User: The target is a SiaC family regulatory phosphoprotein domain-containing protein from Crocinitomicaceae.

Target sequence: MSVNIEASIKTPAINMSETDGSISIKGISIPEDPHEFYGPLIQAISEYKTTPAERTALNLHLEYFNTSSTLIIRNLIKELHGIKTKTELVVNWFFESDDEDMKEAGEEFALLFADIKFNVTPVDSFA

Starting binder: MSREELLRELRALLADIEAKIRSVEAGGSPGFTEEDLAELRDMAAEIRRGIELVEQGATSESFDAARSLYERQRRRFRRLVQ

Co-folded model of the target and the binder:
Amino acid sequence: MSVNIEASIKTPAINMSETDGSISIKGISIPEDPHEFYGPLIQAISEYKTTPAERTALNLHLEYFNTSSTLIIRNLIKELHGIKTKTELVVNWFFESDDEDMKEAGEEFALLFADIKFNVTPVDSFA
Amino acid sequence: MSREELLRELRALLADIEAKIRSVEAGGSPGFTEEDLAELRDMAAEIRRGIELVEQGATSESFDAARSLYERQRRRFRRLVQ
């Protein structure tokens, strides 16, 4: 199953390919109802965990996010951590090189999940 | 910074970016590539999104997101035109 949600003014783009084992969240995340917005992705990951791809990548290109999105993202990573023996799991946290706040956020997530391959990677621009 | 001030800053930056786009299109900015022009246009689109966040959003989160977006595009523009 795949998930393809276009970005909106307050919500990120979400793209998930079950066959490729790829999950991408990109943009601004300040949803008014975070559980409703992220619900389809949460459901897709729950189903994916049953028969995961050989390799799984969670790619995060967040421009800004609120506290409720932090909790959702943490829980998504935790769910994927639960199947790390079934799949080669990597989390890629991208930040624009001069965005120190986003770099620090990625480093905090990496510390929380020290036994996951968690890359905090600068880029010039998300464009 | 107030909402009115942020909106003013967003519109000022948009005007600067649009002026640069027009200069590049007219051949007035030697050394700018088609990739640079595409990047300028993307910055303008992002600033318009920021204006929309301020105009539609009544919450501190919308304001903070728009402020973050503004600072990002401001730095991006400076890097490109320097």
């Amino acid at each position: 199953m795949s998930v393809n949600i276009e970005a909106s003014i307050k919500t990120p783009a979400i793209n998930m390919s079950e066959t490729d084992g790829s999950i991408s969240i990109k943009g601004i995340s300040i949803p008014e109802d975070p559980h409703e917005f992220y619900g389809p992705l949460i459901q897709a990951i729950s189903e994916y965990k049953t028969t995961p791809a050989e390799r799984t990548a969670l790619n995060l290109h967040l421009e800004y996010f609120n506290t409720s999105s932090t909790l959702i993202i943490r829980n998504l990573i935790k769910e994927l951590h639960g199947i790390k023996t079934k799949t080669e799991l990597v989390v890629n946290w991208f930040f624009e090189s001069d965005d120190e706040d986003m770099k620090e956020a990625g480093e905090e997530f990496a510390l929380l999940f020290a036994d996951i391959k968690f890359n905090v990677t600068p880029v010039d621009s998300f464009a | 910074m107030s909402r009115e001030e942020l909106l003013r800053e967003l519109r000022a930056l948009l005007a600067d970016i649009e002026a640069k786009i027009r200069s590049v299109e007219a051949g007035g900015s030697p050394g700018f590539t088609e990739e640079d022009l595409a990047e300028l246009r993307d910055m303008a689109a992002e600033i318009r999104r920021g204006i929309e966040l301020v105009e539609q959003g009544a919450t501190s989160e919308s304001f903070d997101a728009a402020r973050s977006l503004y600072e990002r595009q401001r730095r991006r523009f400076r890097r490109l035109v320097q």

Model: All structures and effects on binding here are a model's predictions, presumably reasonable but not measured.

User: What does M43N/E46R do to the starting binder?

Model: Predicted affinity is much higher, and this design becomes the current lead. On binder helix 2, E46 sits close to the target's E63, a like charge, whereas R46 forms salt bridges with target E63 and E96. Position 43 makes no steady target contact before or after. Turning repulsion into attraction is the likely explanation, though the two swaps are not tested separately.

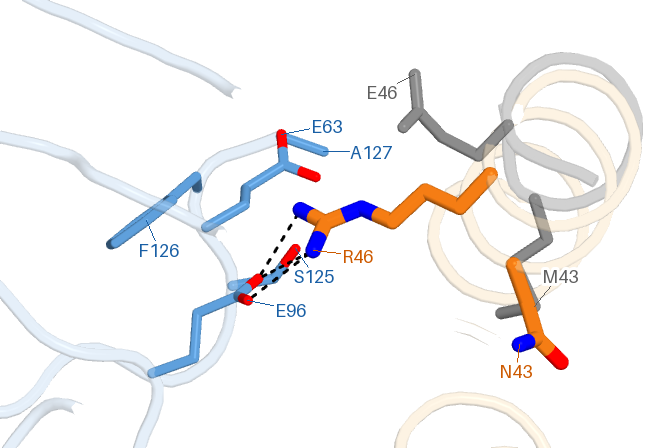
E46R and M43N near target E63, E96 and S125 to A127, with old side chains gray, new ones orange and target residues blue. Only one of the repeated predictions is pictured each time, with dashes for its possible hydrogen bonds; the text goes by what most predictions agree on, which may be fewer bonds.

User: Building on that, what about R46K/A65V?

Model: It scores below the current lead. K46 keeps the salt bridge to target E96 but not to E63. On helix 3, V65 adds target I28 and I30 to alanine's contact with Y64, while binder S68 loses its hold on that tyrosine. Lysine may span two acids less well than arginine's broad charged tip.

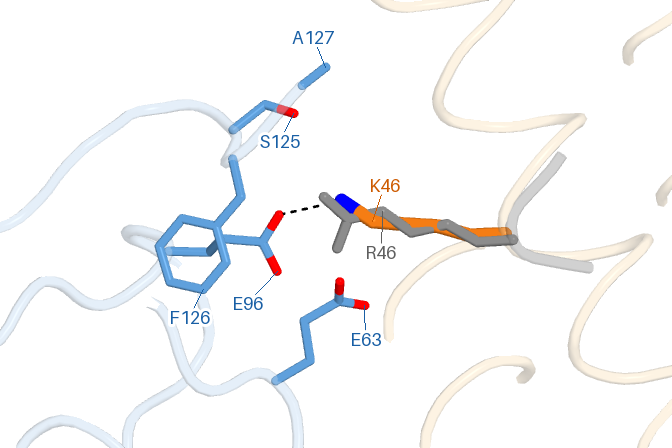
R46K beside target E63, E96 and S125 to A127.

User: How does R49A/R72D/R75V fare?

Model: The calculation strongly disfavors it. In the current lead, R49 rests on target I9 and I28 and pairs with E63, R72 pairs with target E96, D98 and D99, and R75 only grazes D98. The new design cannot be placed reliably, but removing these positive charges and adding an aspartate plausibly clashes with such an acidic surface.

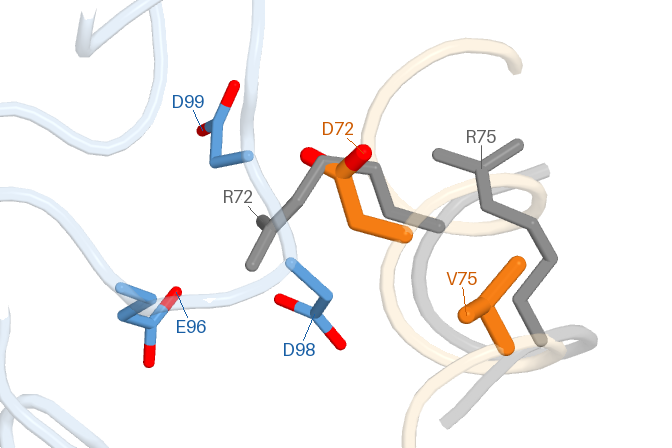
R72D and R75V with target E96, D98 and D99.

User: And D42N/A65G/R79A?

Model: Predicted affinity is much lower. A79 gives up the salt bridge to target D98, and G65 hardly reaches target Y64; glycine also tends to destabilize helices. N42 stays against target A127 and adds a hydrogen bond to S125, and binder R76 picks up target E96 and D98, but these gains apparently fall short.

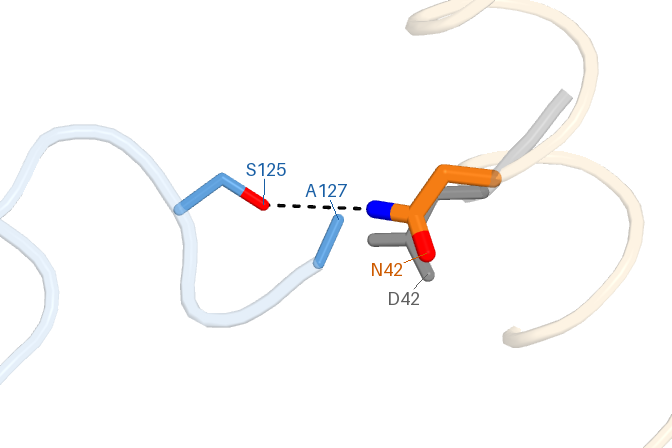
D42N next to target S125 and A127.

User: What happens with R49Y/A65L/R79K?

Model: This design scores far below the current lead. Y49 retains target I9 but loses I28 and E63, L65 still meets target Y64, and K79 trades the salt bridge with target D98 for a backbone hydrogen bond to D124. The binder also shifts, and its R46 separates from target E96, so blame is hard to assign.

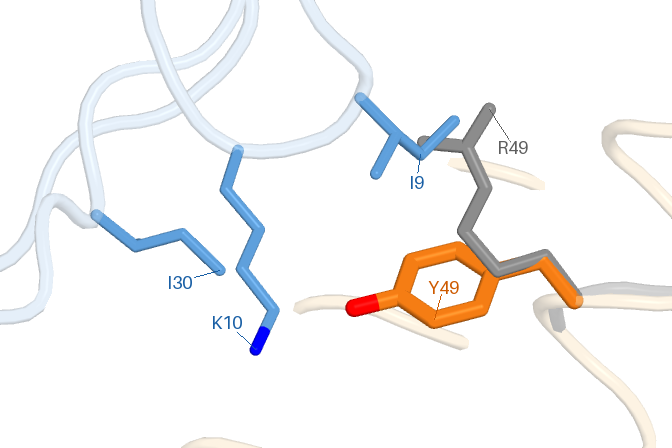
R49Y near target I9, K10 and I30, with the old binder laid onto the new pose.

User: What is the prediction for E39A/S62A/R72K?

Model: It is expected to help, and it becomes the current lead. K72 keeps only the D99 salt bridge among arginine's acidic target partners and adds a hydrogen bond to the backbone of target E63. Binder R76 takes over E96 and D98. A39 loses a marginal contact with target D124 and S125, and A62 loses a hydrogen bond to target K10. Sharing the acids between K72 and R76 may be useful, as may alanine's preference for helices, but no swap is isolated.

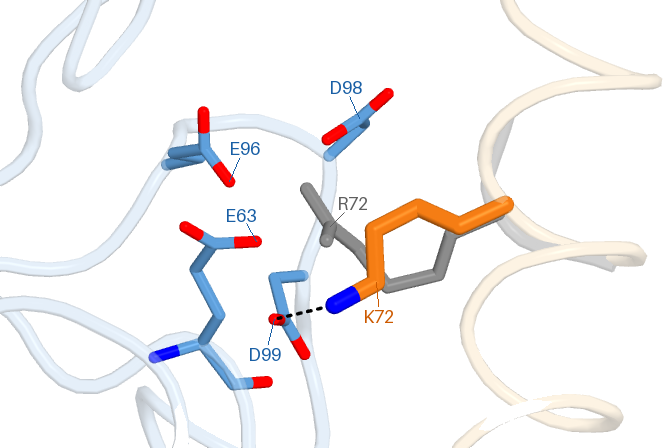
R72K among target E63, E96, D98 and D99.

User: From there, what does L40A/R46I/R49E do?

Model: It is expected to hurt badly. I46 loses the salt bridges to target E63 and E96. E49 still touches target I9, but leaves I28 and brings a negative charge near E63. Position 40 has no steady target contact either way, so the charge changes are the likelier cause.

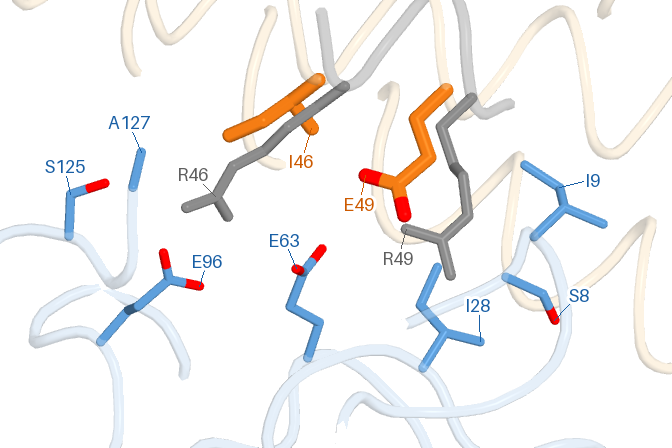
R49E and R46I with target I9, I28, E63 and E96.

User: How about R49Q/K72R?

Model: Predicted affinity is lower. Q49 hydrogen-bonds to the backbone of target S8 and I9 but lets go of I28. R72 reaches target E96, while binder R46 and R76 both lose it. Arginine at 72 may compete with its neighbors for that acid, though the swap at 49 could matter too.

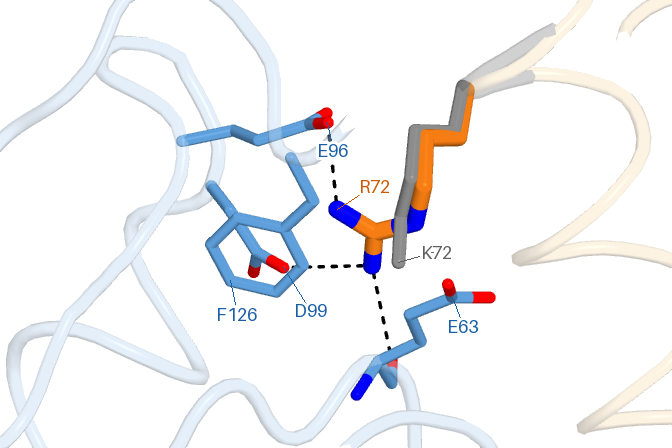
K72R near target E63, E96 and D99, with the old binder superimposed on the new pose.

User: Where does R46K/R49K/A65V land?

Model: It scores below the current lead. K46 holds target E96 alone, K49 picks up E63 while staying on I9 and I28, and V65 again adds target I28 and I30. Binder K72 loses its backbone hydrogen bond. As with the earlier R46K/A65V, preserving charge and adding nonpolar contact does not seem sufficient.

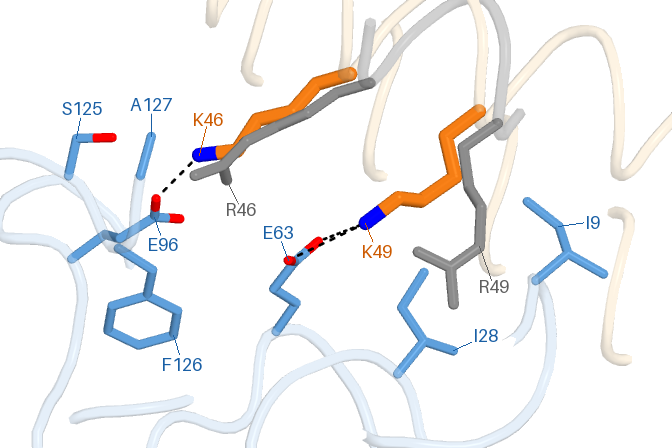
R49K and R46K beside target I9, I28, E63 and E96.

User: What comes of R46I/R49E/K72R?

Model: It is heavily disfavored by the calculation, and no dependable binding pose emerges. The swaps remove R46, which pairs with target E63 and E96, and put an acid at nearby position 49. R46I/R49E also fares poorly alongside L40A, which points toward that shared pair.

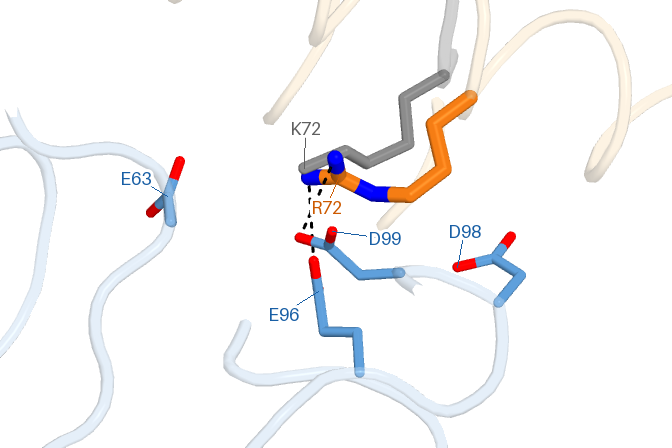
K72R with target E63, E96, D98 and D99.

User: And R76K/R79Y?

Model: Predicted affinity is far lower. In the current lead, both of these helix 3 arginines form salt bridges with target D98. K76 retains only its bridge to target E96, and Y79 finds no steady partner. Losing the charge pairing at D98 is a plausible cause.

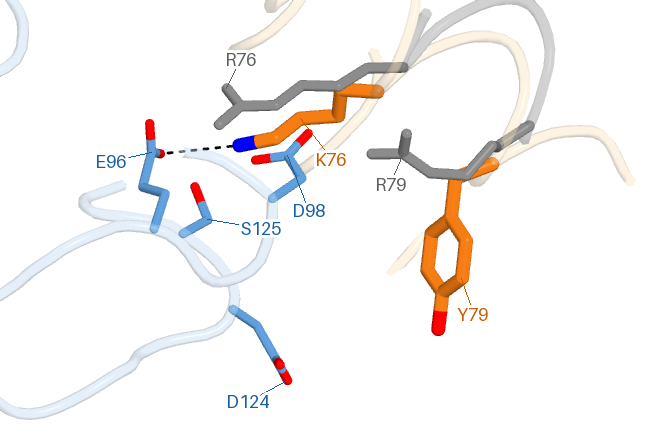
R76K and R79Y near target E96, D98, D124 and S125.

User: What does R49Q/A65K give?

Model: It scores far below the current lead, with a placement too uncertain to read contacts from. Beforehand, R49 lies on target I9 and I28, and A65 sits against target Y64. A long, charged lysine may fit poorly in the space alanine occupies, though its effect is not separated from R49Q.

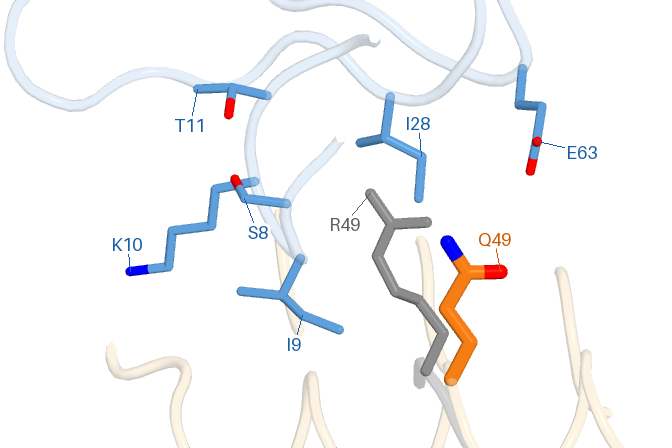
R49Q beside target S8 to T11, I28 and E63.

User: How does D42W/R49Y compare?

Model: Predicted affinity is about unchanged, so the current lead stays. W42 extends the contact with target A127 to F126. Y49 keeps target I9 and I28 and hydrogen-bonds to the backbone of S8 and I9. Meanwhile, binder R46 loses target E96, and K72 exchanges its backbone hydrogen bond for a salt bridge to that acid. The gains and losses may simply cancel.

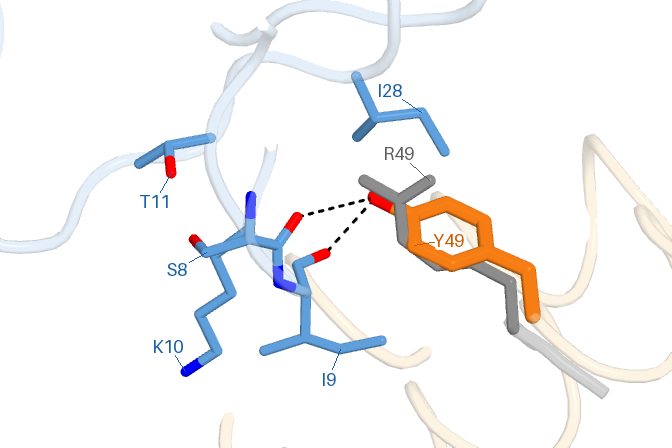
R49Y with target S8 to T11 and I28.

User: What about R49W/R75Q/R79V?

Model: The calculation disfavors it. W49 covers target I9, I28 and E63 and hydrogen-bonds to the I9 backbone. However, V79 loses both packing and a salt bridge with target D98, and Q75 loses a faint touch there. The losses at D98 probably outweigh what tryptophan adds.

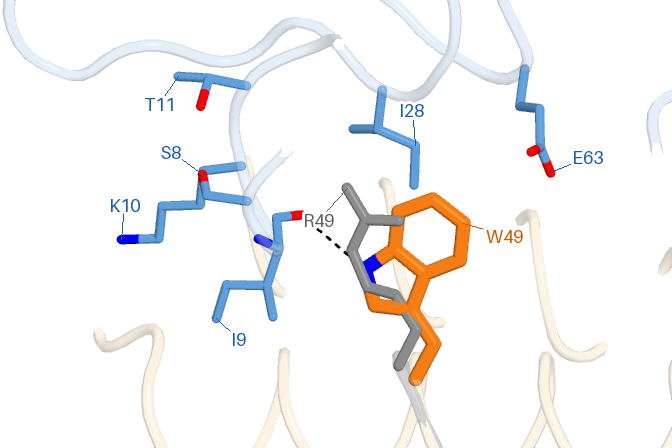
R49W near target S8 to T11, I28 and E63.

User: What is the effect of D64L/R76Y?

Model: It is expected to hurt. Binder position 64 only brushes target Y64 with either side chain. Y76 leans on target S125 in place of arginine's salt bridges to E96 and D98, and binder R46 loses target E63. New links from R75 to the target's D98 backbone and from R79 to target D124 seem not to compensate.

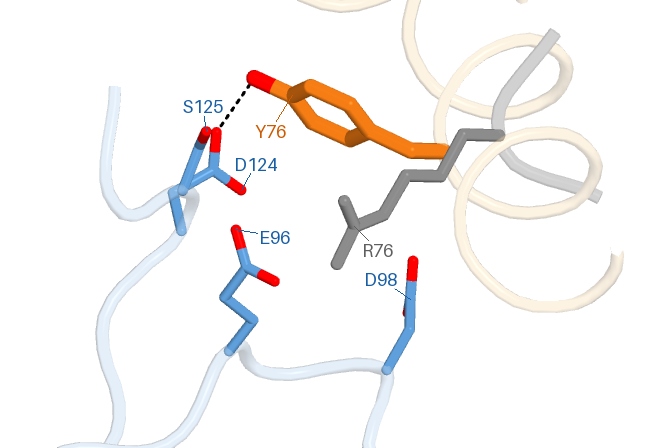
R76Y among target E96, D98, D124 and S125.

User: And L53S/A62D?

Model: Predicted affinity is much lower. D62 gains a salt bridge to target K10, but the small, polar S53 on helix 2 scarcely reaches target I9, which leucine packs against. Binder R49 also slips off target I28. This suggests that the nonpolar packing is worth more than the added charge pair.

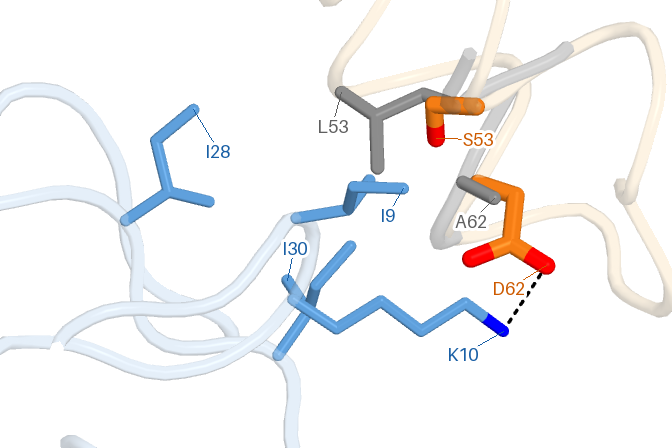
L53S and A62D beside target I9, K10, I28 and I30.

User: How does E34A/R46Q/K72R do?

Model: It scores far below the current lead. Neutral Q46 forfeits the salt bridges to target E63 and E96. R72 takes up both acids but leaves target D99, and binder R76 loses E96 and D98. Position 34 has no steady target contact, so the disrupted charge network is the likelier explanation.

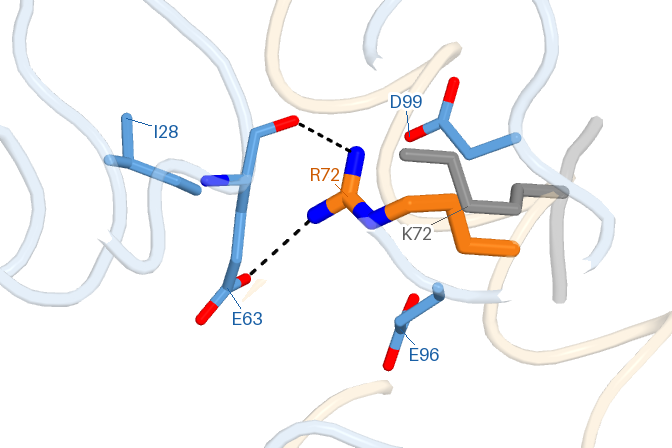
K72R near target I28, E63, E96 and D99.

User: What happens with R49F/L53W/A65M?

Model: The calculation strongly disfavors it and gives no trustworthy pose. In the current lead, R49 and L53 meet target I9, R49 also meets I28, and A65 meets target Y64. The bulky replacements may crowd this patch, but there are no new contacts to confirm that.

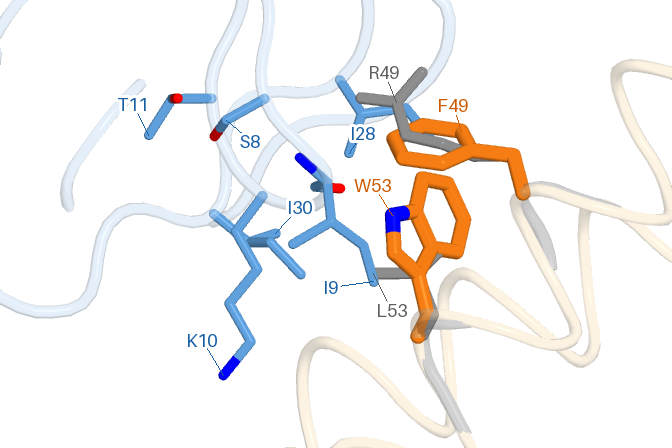
R49F and L53W near target S8 to T11, I28 and I30, with the variant laid onto the earlier design's pose.

User: Which design comes out best overall?

Model: The one carrying M43N/E46R and E39A/S62A/R72K. Its predicted affinity is much higher than the starting binder's, and its interface is modelled with confidence.

Final sequence: MSREELLRELRALLADIEAKIRSVEAGGSPGFTEEDLAALRDNAARIRRGIELVEQGATSEAFDAARSLYEKQRRRFRRLVQ

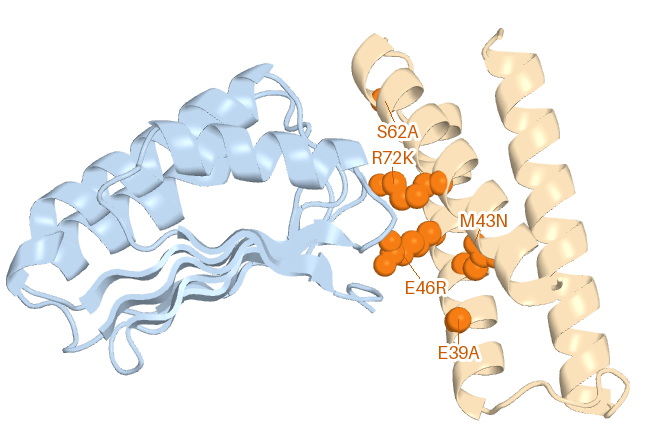
The whole final complex, with the target pale blue, the binder pale orange and side chains that differ from the start as orange spheres.

User: So what does this target want from a binder?

Model: The predictions favor positive side chains spread across the target's acidic patch: binder R46 for E63 and E96, K72 for D99 and the E63 backbone, R76 for E96 and D98, and R79 for D98. Arginine and lysine do not look interchangeable, since the favored designs have arginine at 46, 76 and 79, and the best has lysine at 72.

They also favor nonpolar packing beside those charges, with binder L53 on target I9, the long side chain of R49 across target I9 and I28, and small A65 and S68 against target Y64. Tyrosine at 49 is tolerated alongside D42W. Around this core, binder E52 and Q56 touch target I9, E61 hydrogen-bonds to target N66, and D42 rests on target A127.

The calculation disfavors designs with acids at 46, 49 or 72, neutral residues at 46, 76 or 79, serine at 53, or either glycine or larger side chains at 65. Because every design combines swaps, these preferences for individual positions remain inferences.